How does a small protein cover a surface where oily methionines, leucines and tryptophans lie among charged arginines and lysines? Burying the oily groups is favorable, but taking water away from a charge has a cost. This site on a DUF551 domain-containing protein poses that problem across helices, strands and loops.

Target sequence: MINRIKLEHILEYARQQRHIGQHCKIPPGDMVEIMEIAMRKAGNSPVTPDGWISCSERMPNTKTAVLVAVEFDRKGDWRMKWATYIPGHPDANDGWIIPGASWKPSHWMPLPEPPQEVNRG

The binder starts as a 63-residue design with three helices: MSEFERTMRQLELMVIGFGMDVKDMLESGMISEREAEMKKYNMGMKLLQTEEGIDFLARILRQ

Co-folded model of the target and the binder:
């Protein structure tokens, strides 16, 4: 239960400043801490079987951006990145283009639609 | 799924991708720890620019 009350107060401060059109100033260490918690909890949230498709079962449509994942040697150490499947592309690694990574995905899922100006829903 | 829940899922997936990208860059030596902190700061400040981003952070802190 570390400093969550403090961090929640910071978020409420940011909401209030945004409401009145003011730029909020957040101490960089506090903002980094908020993001580290968010990244940890989002990464621990199972993006579970009802969204993930095994690469051994089927591959995504080519030239379509997807979220990919693989479990590294340590149990539970899943790595996820955005990727595009373009087999035959000269820059592809085993059919995948994954910026900043050379590992091969075991699973993929479709990316959500980007935000739409008219259709935030 | 409601529009709100779809938006929260979109933000969750974006943060997951961001986190893995930063982790990979750190482990490969492409960025320093200080550069990683700067990236986290910038992403967090971008999320604070929208009501949806603030809502997302508030929800995930409470989990």
């Amino acid at each position: 239960m570390i400093n969550r009350i403090k961090l929640e107060h910071i978020l409420e401060y940011a909401r209030q400043q945004r409401h009145i059109g003011q730029h909020c100033k957040i101490p960089p260490g506090d903002m980094v801490e908020i993001m580290e918690i968010a990244m940890r909890k989002a990464g621990n949230s199972p993006v579970t079987p009802d969204g993930w498709i095994s690469c051994s079962e089927r591959m995504p449509n080519t030239k379509t951006a997807v979220l990919v994942a693989v479990e590294f040697d340590r149990k539970g150490d899943w790595r996820m990145k955005w990727a595009t499947y373009i087999p035959g592309h000269p820059d592809a690694n085993d059919g995948w283009i994954i910026p900043g990574a050379s590992w091969k995905p075991s699973h993929w899922m479709p990316l959500p639609e980007p935000p739409q100006e008219v259709n935030r829903g | 799924m409601s529009e709100f829940e779809r938006t929260m899922r979109q933000l969750e997936l974006m943060v997951i991708g961001f986190g893995m990208d930063v982790k990979d860059m750190l482990e490969s030596g492409m960025i320093s720890e200080r550069e990683a902190e700067m990236k986290k700061y910038n992403m967090g400040m971008k999320l604070l620019q929208t009501e949806e981003g603030i809502d997302f952070l508030a929800r995930i802190l409470r989990q």

Structures and outcomes are computed rather than measured, with each effect drawn from a comparison of predicted interfaces. Every variant changes binder residues in the best design so far, called the working design, and is judged against it.

Would a variant with phenylalanine in place of Met20 and threonine in place of Ile54 be preferred? Met20, in helix 1, grazes target Trp78 and Arg79; Ile54, in helix 3, rests against target Ala14 and Arg15.

Result: No; neither design is predicted to bind better, so the starting design stays. The pose shifts, Phe20 meets target Met80, and Thr54 hydrogen-bonds to target Arg18, for no net gain.

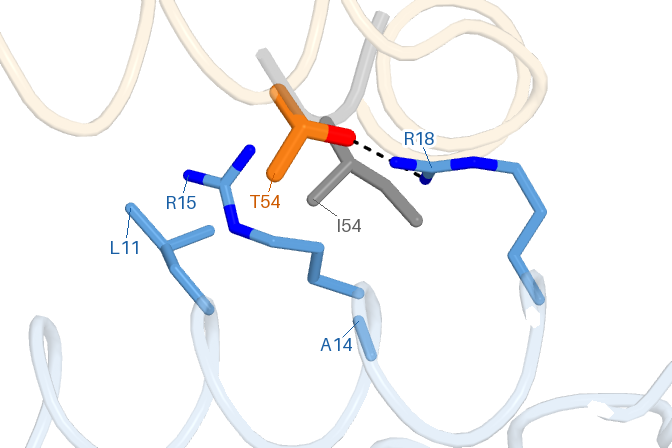
Threonine in place of Ile54, with the old side chain gray, the new one orange, and target Leu11, Ala14, Arg15 and Arg18 blue. Here and below, any dashes link polar atoms that lie close in one sampled model; the text goes by what most predictions agree on, which may be fewer bonds.

Should glutamine in place of Met14, with serine in place of Thr50, be considered a downgrade? Met14, in helix 1, lies against target Trp82, while the loop residue Thr50 skims target Arg18.

Result: No, essentially a lateral move in the prediction, and neither is kept. Gln14 has no steady partner and Ser50 remains peripheral, so the tryptophan contact seems dispensable at this stage.

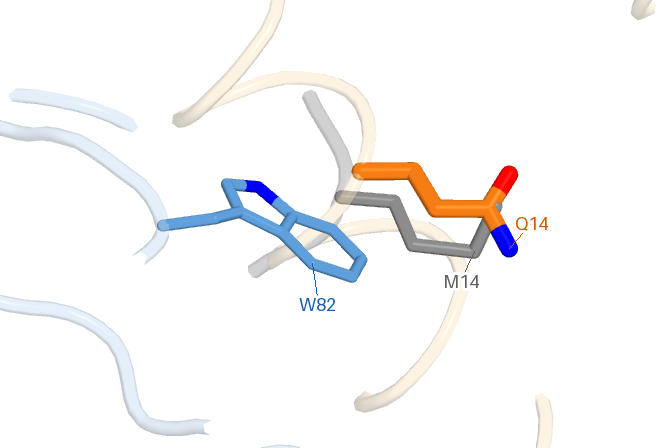
Glutamine in place of Met14, with target Trp82.

Is arginine in place of Asp24 an upgrade? This helix 1 aspartate forms a salt bridge with target Arg79.

Result: No, it is a predicted sideways move and is set aside. Arg24 finds no lasting contact, but the pose shifts and binder Leu48 reaches target Ile26, perhaps offsetting the lost bridge.

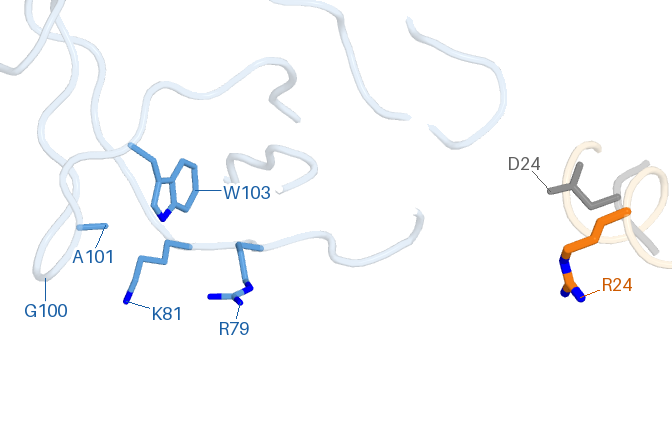
Arginine in place of Asp24, with target Arg79, Lys81 and Gly100.

Is phenylalanine in place of Leu48, with valine in place of Ile60, deleterious? Leu48, in helix 2, contacts target Ala14 and Met31; Ile60, in helix 3, contacts target Ala38, Lys41 and Ala42.

Result: No, the pair is computed to be neutral and is not adopted. Phe48 additionally reaches target Ile10, Ile26 and Ile34, while Val60 keeps only target Ala38. A gain and a loss in packing may cancel.

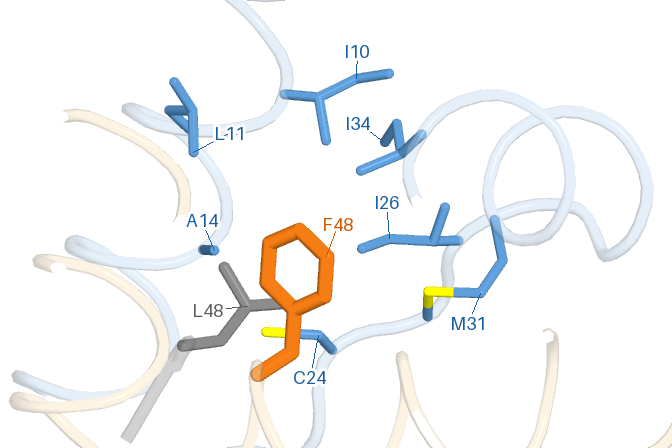
Phenylalanine in place of Leu48, with target Ile10, Ala14, Ile26, Met31 and Ile34.

Would alanine in place of both Glu12 and Gly17 be preferred over the working design? In helix 1, Glu12 hydrogen-bonds to target Ser45, and Gly17 has no regular partner.

Result: Yes, it is predicted to bind better and becomes the working design. Ala17 settles against target Met80, while Ala12 only brushes target Ala42. Binder Arg9, Met14 and Val15 gain contacts with target Asp50, Pro112 and Ala38, respectively. Alanine may both steady the helix and fill a gap left by glycine, though neither change is tested alone.

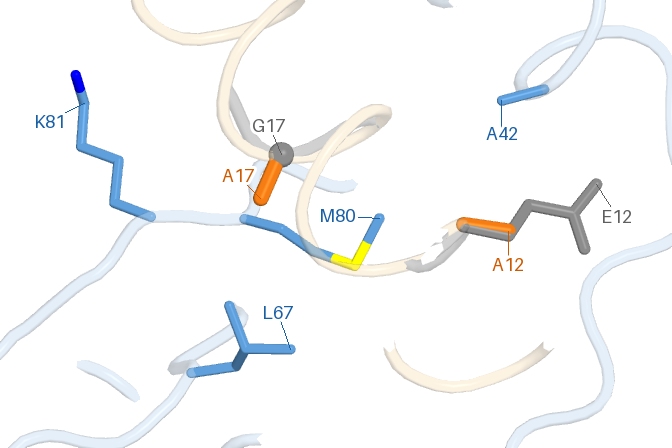
Alanine in place of Gly17 and Glu12, the old binder overlaid on the new pose, with target Ala42, Met80 and Lys81.

Does tyrosine in place of Leu13, with alanine in place of Ile16, count as a downgrade? In helix 1, Leu13 touches target Val47 and Met109, and Ile16 touches target Ala42, Gly43 and Met80.

Result: No, the prediction is about level, and the working design stands. Tyr13 adds target Trp52 and Met80 to leucine's contacts and hydrogen-bonds to target Thr48. Ala16 retains only target Ala42, possibly giving back what the ring gains.

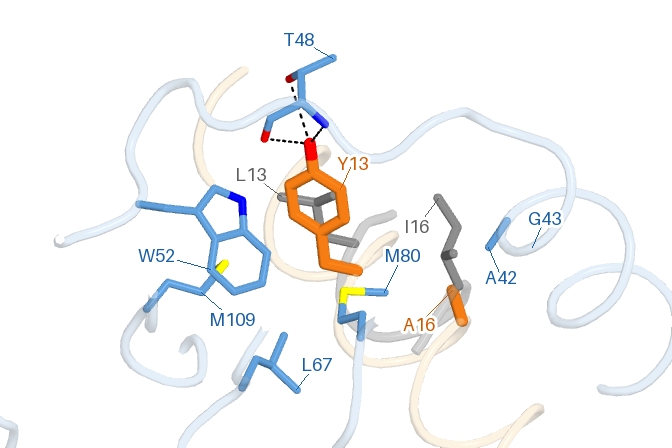
Tyrosine in place of Leu13 and alanine in place of Ile16, with target Ala42, Thr48, Trp52 and Met80.

Is asparagine in place of Asp21, with arginine in place of Lys46, an upgrade? Asp21, in helix 1, makes a salt bridge with target Lys81; Lys46, in helix 2, has no steady contact.

Result: No, a sideways move as modelled, and neither is kept. Asn21 lies against target Trp82, apparently a fair exchange for the bridge, and Arg46 hardly reaches the target.

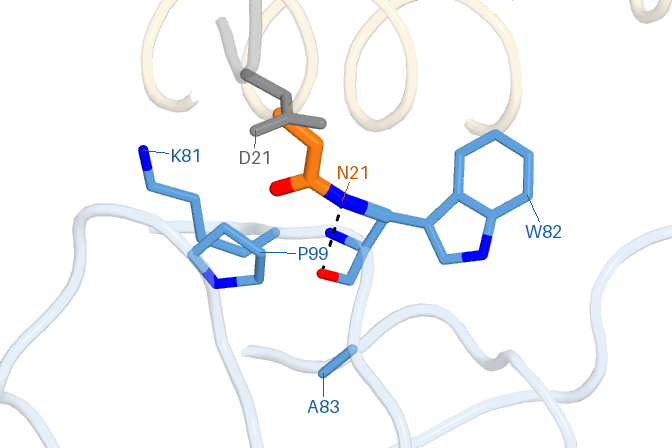
Asparagine in place of Asp21, with target Lys81, Trp82 and Pro99.

Is leucine in place of Ala17, with glutamine in place of Ile54, deleterious? Ala17 sits against target Met80, and Ile54 against target Arg15.

Result: Yes, it is predicted to be deleterious and is dropped. The binder shifts, Leu17 meets target Trp82 and Pro112, and Gln54 hydrogen-bonds to target Ala14 and Arg18. Binder Arg9 loses its hydrogen bonds to the target backbone. Leucine may be too bulky for alanine's niche, but glutamine could share the blame.

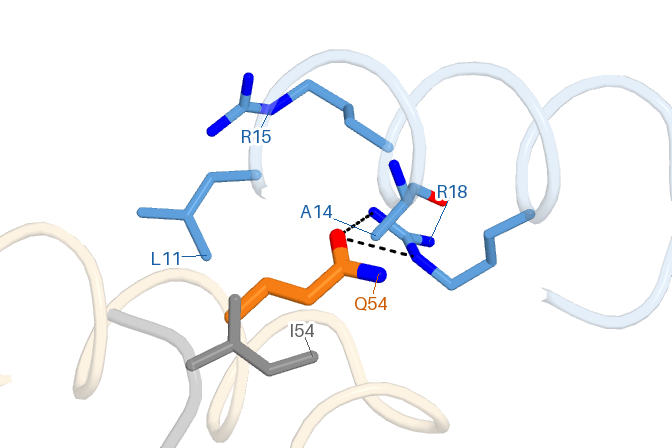
Glutamine in place of Ile54, with target Ala14, Arg15 and Arg18.

Would helix 3 engage the target better with leucine in place of Phe56, isoleucine in place of Leu57 and aspartate in place of Ala58? Leu57 contacts target Leu11 and Ile34; Phe56 grazes target Ala38, and Ala58 grazes target Leu11 and Arg15.

Result: No, the working design is predicted to bind better and stays. Asp58 touches target Leu11 and pairs with target Arg15, but Ile57 loses target Ile34 and Leu56 has no stable contact. Poorer packing or a less stable helix may outweigh the new bridge; the three effects cannot be separated.

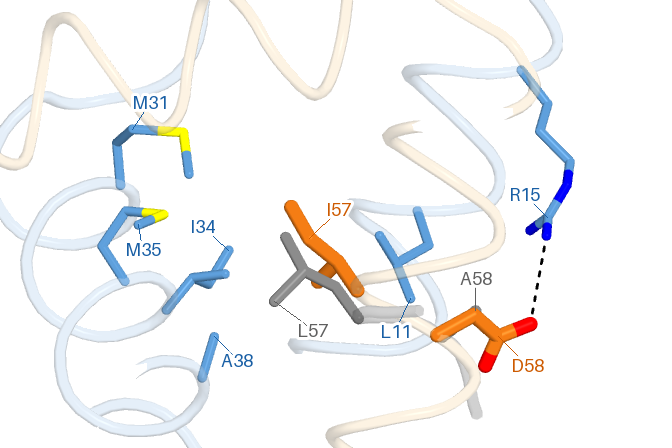
Isoleucine in place of Leu57 and aspartate in place of Ala58, with target Leu11, Arg15 and Ile34.

Should serine in place of Thr7 be considered a downgrade? This helix 1 threonine makes no consistent target contact.

Result: No, the computed move is lateral, and Thr7 stays. Serine is equally unengaged, which probably explains the indifference.

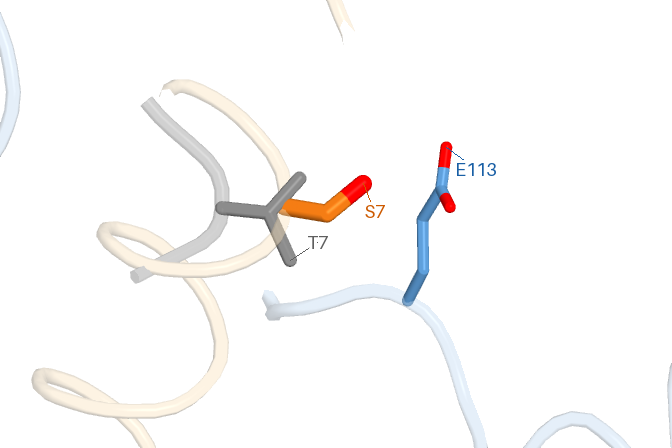
Serine in place of Thr7, with target Glu113.

Is asparagine in place of Asp21 an upgrade by itself? The aspartate both leans on target Lys81 and pairs with its charge.

Result: No, it is a predicted sideways move and is not adopted. Asn21 again trades target Lys81 for target Trp82, seemingly an even exchange in this setting.

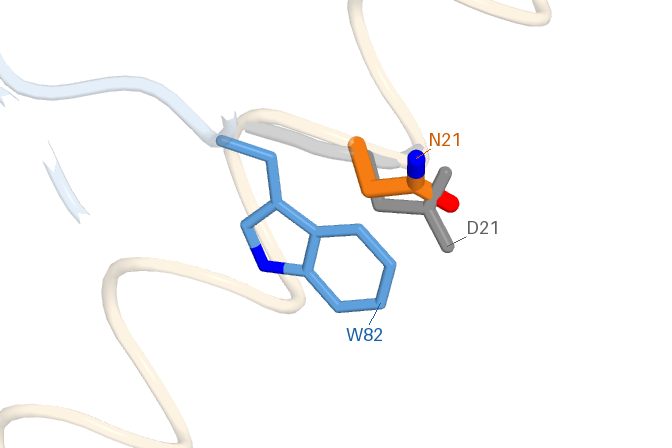
Asparagine in place of Asp21, the old binder overlaid on the new pose, with target Trp82.

Is alanine in place of Met20 deleterious? In the working design, this methionine lies along target Trp78, Arg79 and Met80.

Result: No, it is modelled as neutral, and Met20 stays. Ala20 holds none of those contacts, suggesting that they contribute little.

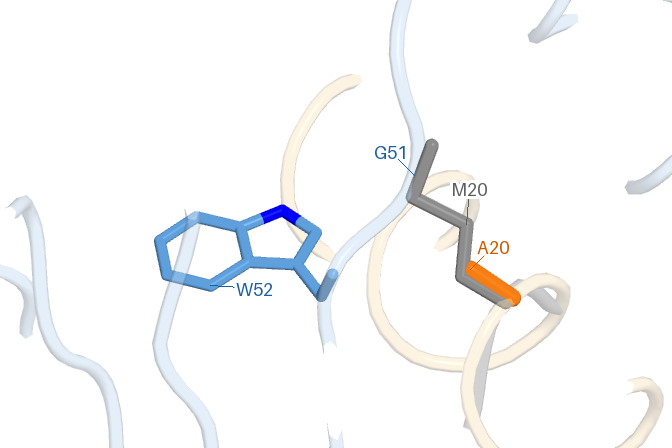
Alanine in place of Met20, the old binder overlaid on the new pose, with target Gly51 and Trp52.

Would tyrosine in place of Leu13, alanine in place of Ile16 and asparagine in place of Asp21 be preferred together? Leu13 contacts target Val47 and Met109, Ile16 contacts target Ala42, Gly43 and Met80, and Asp21 pairs with target Lys81.

Result: Yes, this variant is predicted to bind better and becomes the working design. Tyr13 again reaches target Thr48, Trp52 and Met80, and Ala16 keeps target Ala42. Asn21 now touches target Lys81 and Trp82 and hydrogen-bonds to the latter's backbone. The backbone of binder Met14 also bonds to that tryptophan, while binder Asp24 touches target Gly100. Changes that are neutral apart help together, perhaps by seating helix 1 where these hydrogen bonds can form.

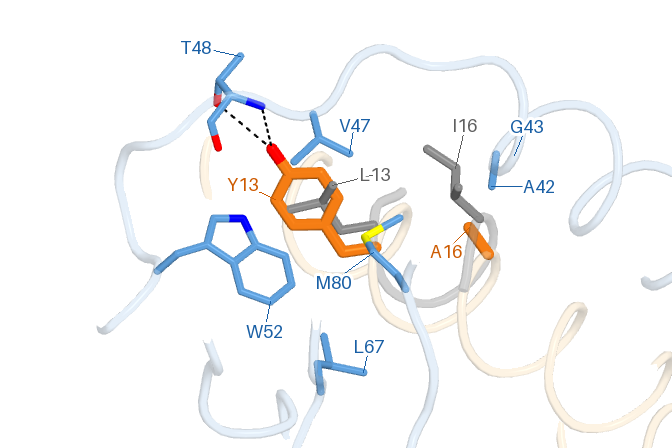
Tyrosine in place of Leu13 and alanine in place of Ile16, with target Ala42, Val47, Thr48, Trp52 and Met80.

Does asparagine in place of Asp24 amount to a downgrade? Asp24 now forms a salt bridge with target Lys81 and rests on target Gly100.

Result: Yes, a predicted downgrade, so Asp24 stays. Asn24 only brushes the target, binder Tyr13 loses a hydrogen bond to target Thr48 and its contact with target Met80, and binder Met14 loses its bond to target Trp82. The charge, dispensable in the starting design, may now anchor the helix because position 21 no longer supplies an acid.

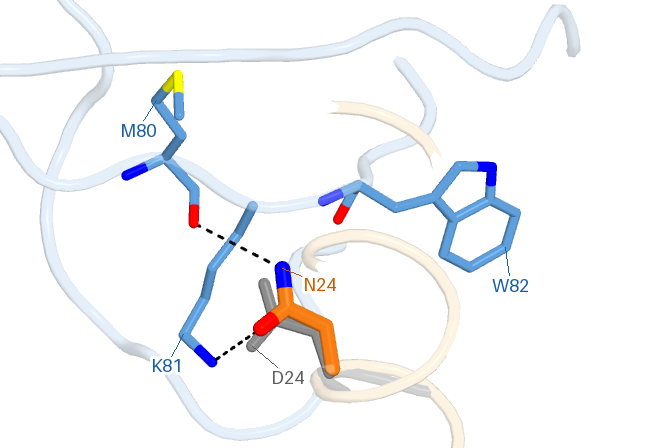
Asparagine in place of Asp24, the old binder overlaid on the new pose, with target Met80, Lys81 and Trp82.

Is isoleucine in place of Glu51 an upgrade? This helix 3 glutamate forms salt bridges with target Arg15 and Arg18 and a hydrogen bond with target His19.

Result: Yes, it is a predicted upgrade and is carried forward. Ile51 scarcely reaches target Arg18, while binder Met45 gains target Cys24, binder Ile54 gains target Ala14, and binder Leu61 loses target Leu11. Isoleucine's own contacts do not explain the gain. Exposed salt bridges are often worth little, and releasing these may let other residues settle better.

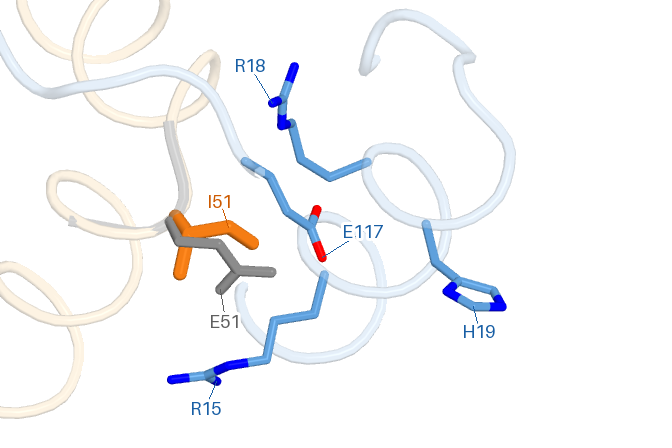
Isoleucine in place of Glu51, with target Arg15, Arg18 and His19.

Is a variant with alanine in place of Met20, arginine in place of Lys46 and glutamate in place of Ile51 deleterious? Met20 now skims target Met80 and Lys81, Lys46 has no steady partner, and Ile51 skims target Arg18.

Result: Yes, deleterious as computed, and it is discarded. Ala20 contacts target Lys81 and Arg46 grazes target Trp82. Glu51 recovers its salt bridges, yet binder Met45 loses target Cys24. Undoing the previous change is a plausible cause, though this variant alone cannot show it.

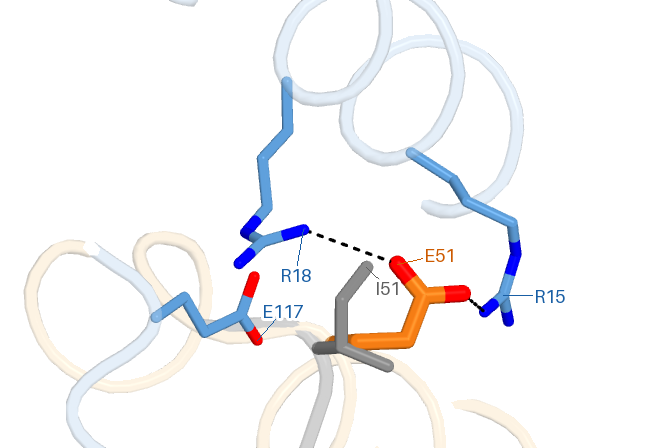
Glutamate in place of Ile51, with target Arg15, Arg18 and Glu117.

Would just alanine in place of Met20 and arginine in place of Lys46 be preferred? As before, neither old side chain has a firm hold on the target.

Result: No; neither design is predicted to bind better, and the working design stands. Ala20 touches target Lys81, and Arg46 has no lasting contact. This points to Glu51 as the liability in the preceding variant.

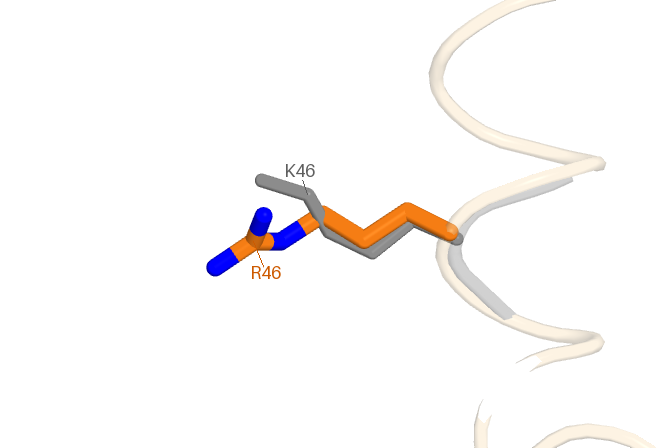
Arginine in place of Lys46, with no target residue near enough to draw.

Should glutamate in place of Ile51, with serine in place of Glu52, be considered a downgrade? These helix 3 neighbors lightly touch target Arg18 and Pro114, respectively.

Result: No, essentially a lateral move by prediction, and neither is kept. Glu51 bridges to target Arg15 and Arg18, and Ser52 meets target Pro115. Removing the adjacent acid may offset the cost of restoring glutamate, but serine is never tested alone.

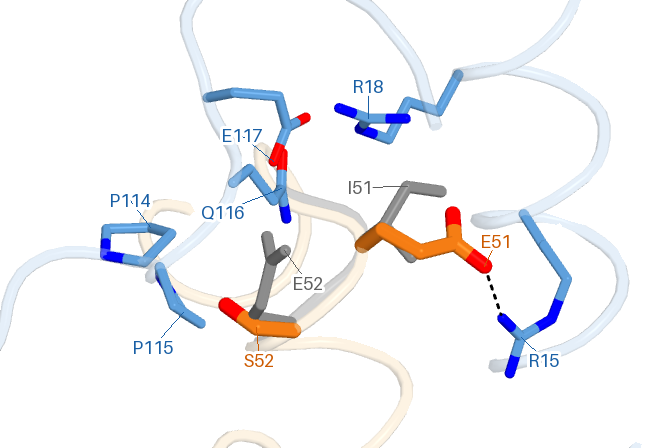
Glutamate in place of Ile51 and serine in place of Glu52, with target Arg15, Arg18, Pro114 and Pro115.

Is threonine in place of Ala12, with glutamate in place of Ile51 and serine in place of Glu52, an upgrade? The old residues make only glancing contact with target Ala42, Arg18 and Pro114, respectively.

Result: No, it is a predicted sideways move and is not adopted. Thr12 rests on target Ala42, Glu51 bridges only to target Arg15, and Ser52 has no steady partner. These peripheral contacts seem to come and go with little effect.

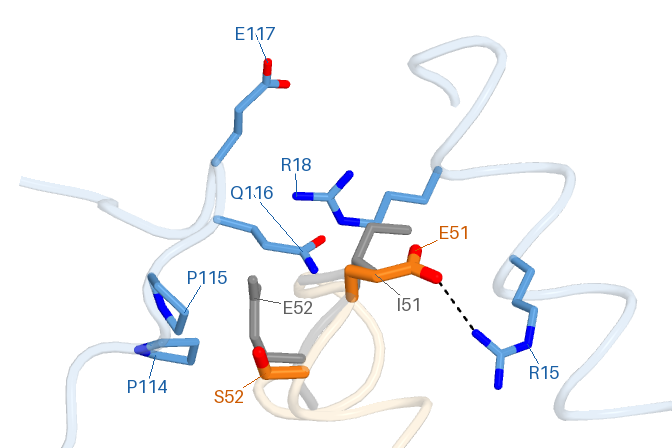
Glutamate in place of Ile51 and serine in place of Glu52, with target Arg15, Arg18 and Pro114 through Glu117.

The best design overall has alanine in place of Glu12, Ile16 and Gly17, tyrosine in place of Leu13, asparagine in place of Asp21 and isoleucine in place of Glu51. It is predicted to bind far better than the starting design, and its interface is modelled with confidence.

Final sequence: MSEFERTMRQLAYMVAAFGMNVKDMLESGMISEREAEMKKYNMGMKLLQTIEGIDFLARILRQ

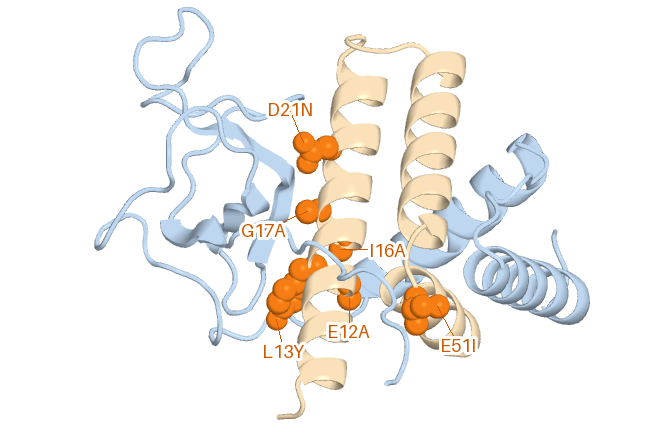
The whole final complex, with the target pale blue, the binder pale orange, and side chains that differ from the start as orange spheres.

The predictions favor a broad hydrophobic face with well-placed polar groups. In binder helix 1, they favor an aromatic ring with a hydroxyl at position 13, reaching target Trp52 and Thr48, combined with a small residue at 16 and an amide at 21 for the backbone of target Trp82. Alanines at binder positions 12 and 17 are favored as a pair, and this arrangement calls for an acid at 24 facing target Lys81. Binder Met45, Leu48, Ile54, Leu57, Ile60 and Leu61 provide nonpolar cover over the target's helical region, while binder Lys40 and Asp55 pair with target Glu36 and Arg15. At binder position 51, isoleucine is favored over glutamate, at least beside Glu52, whereas positions 7, 20 and 46 appear tolerant.

The predictions argue against neutralizing binder Asp24 once it pairs with target Lys81, against combining bulk at binder position 17 with glutamine at 54, and against the joint change tried at 56 to 58. They also discourage adding salt bridges for their own sake, and favor judging each side chain together with its neighbors.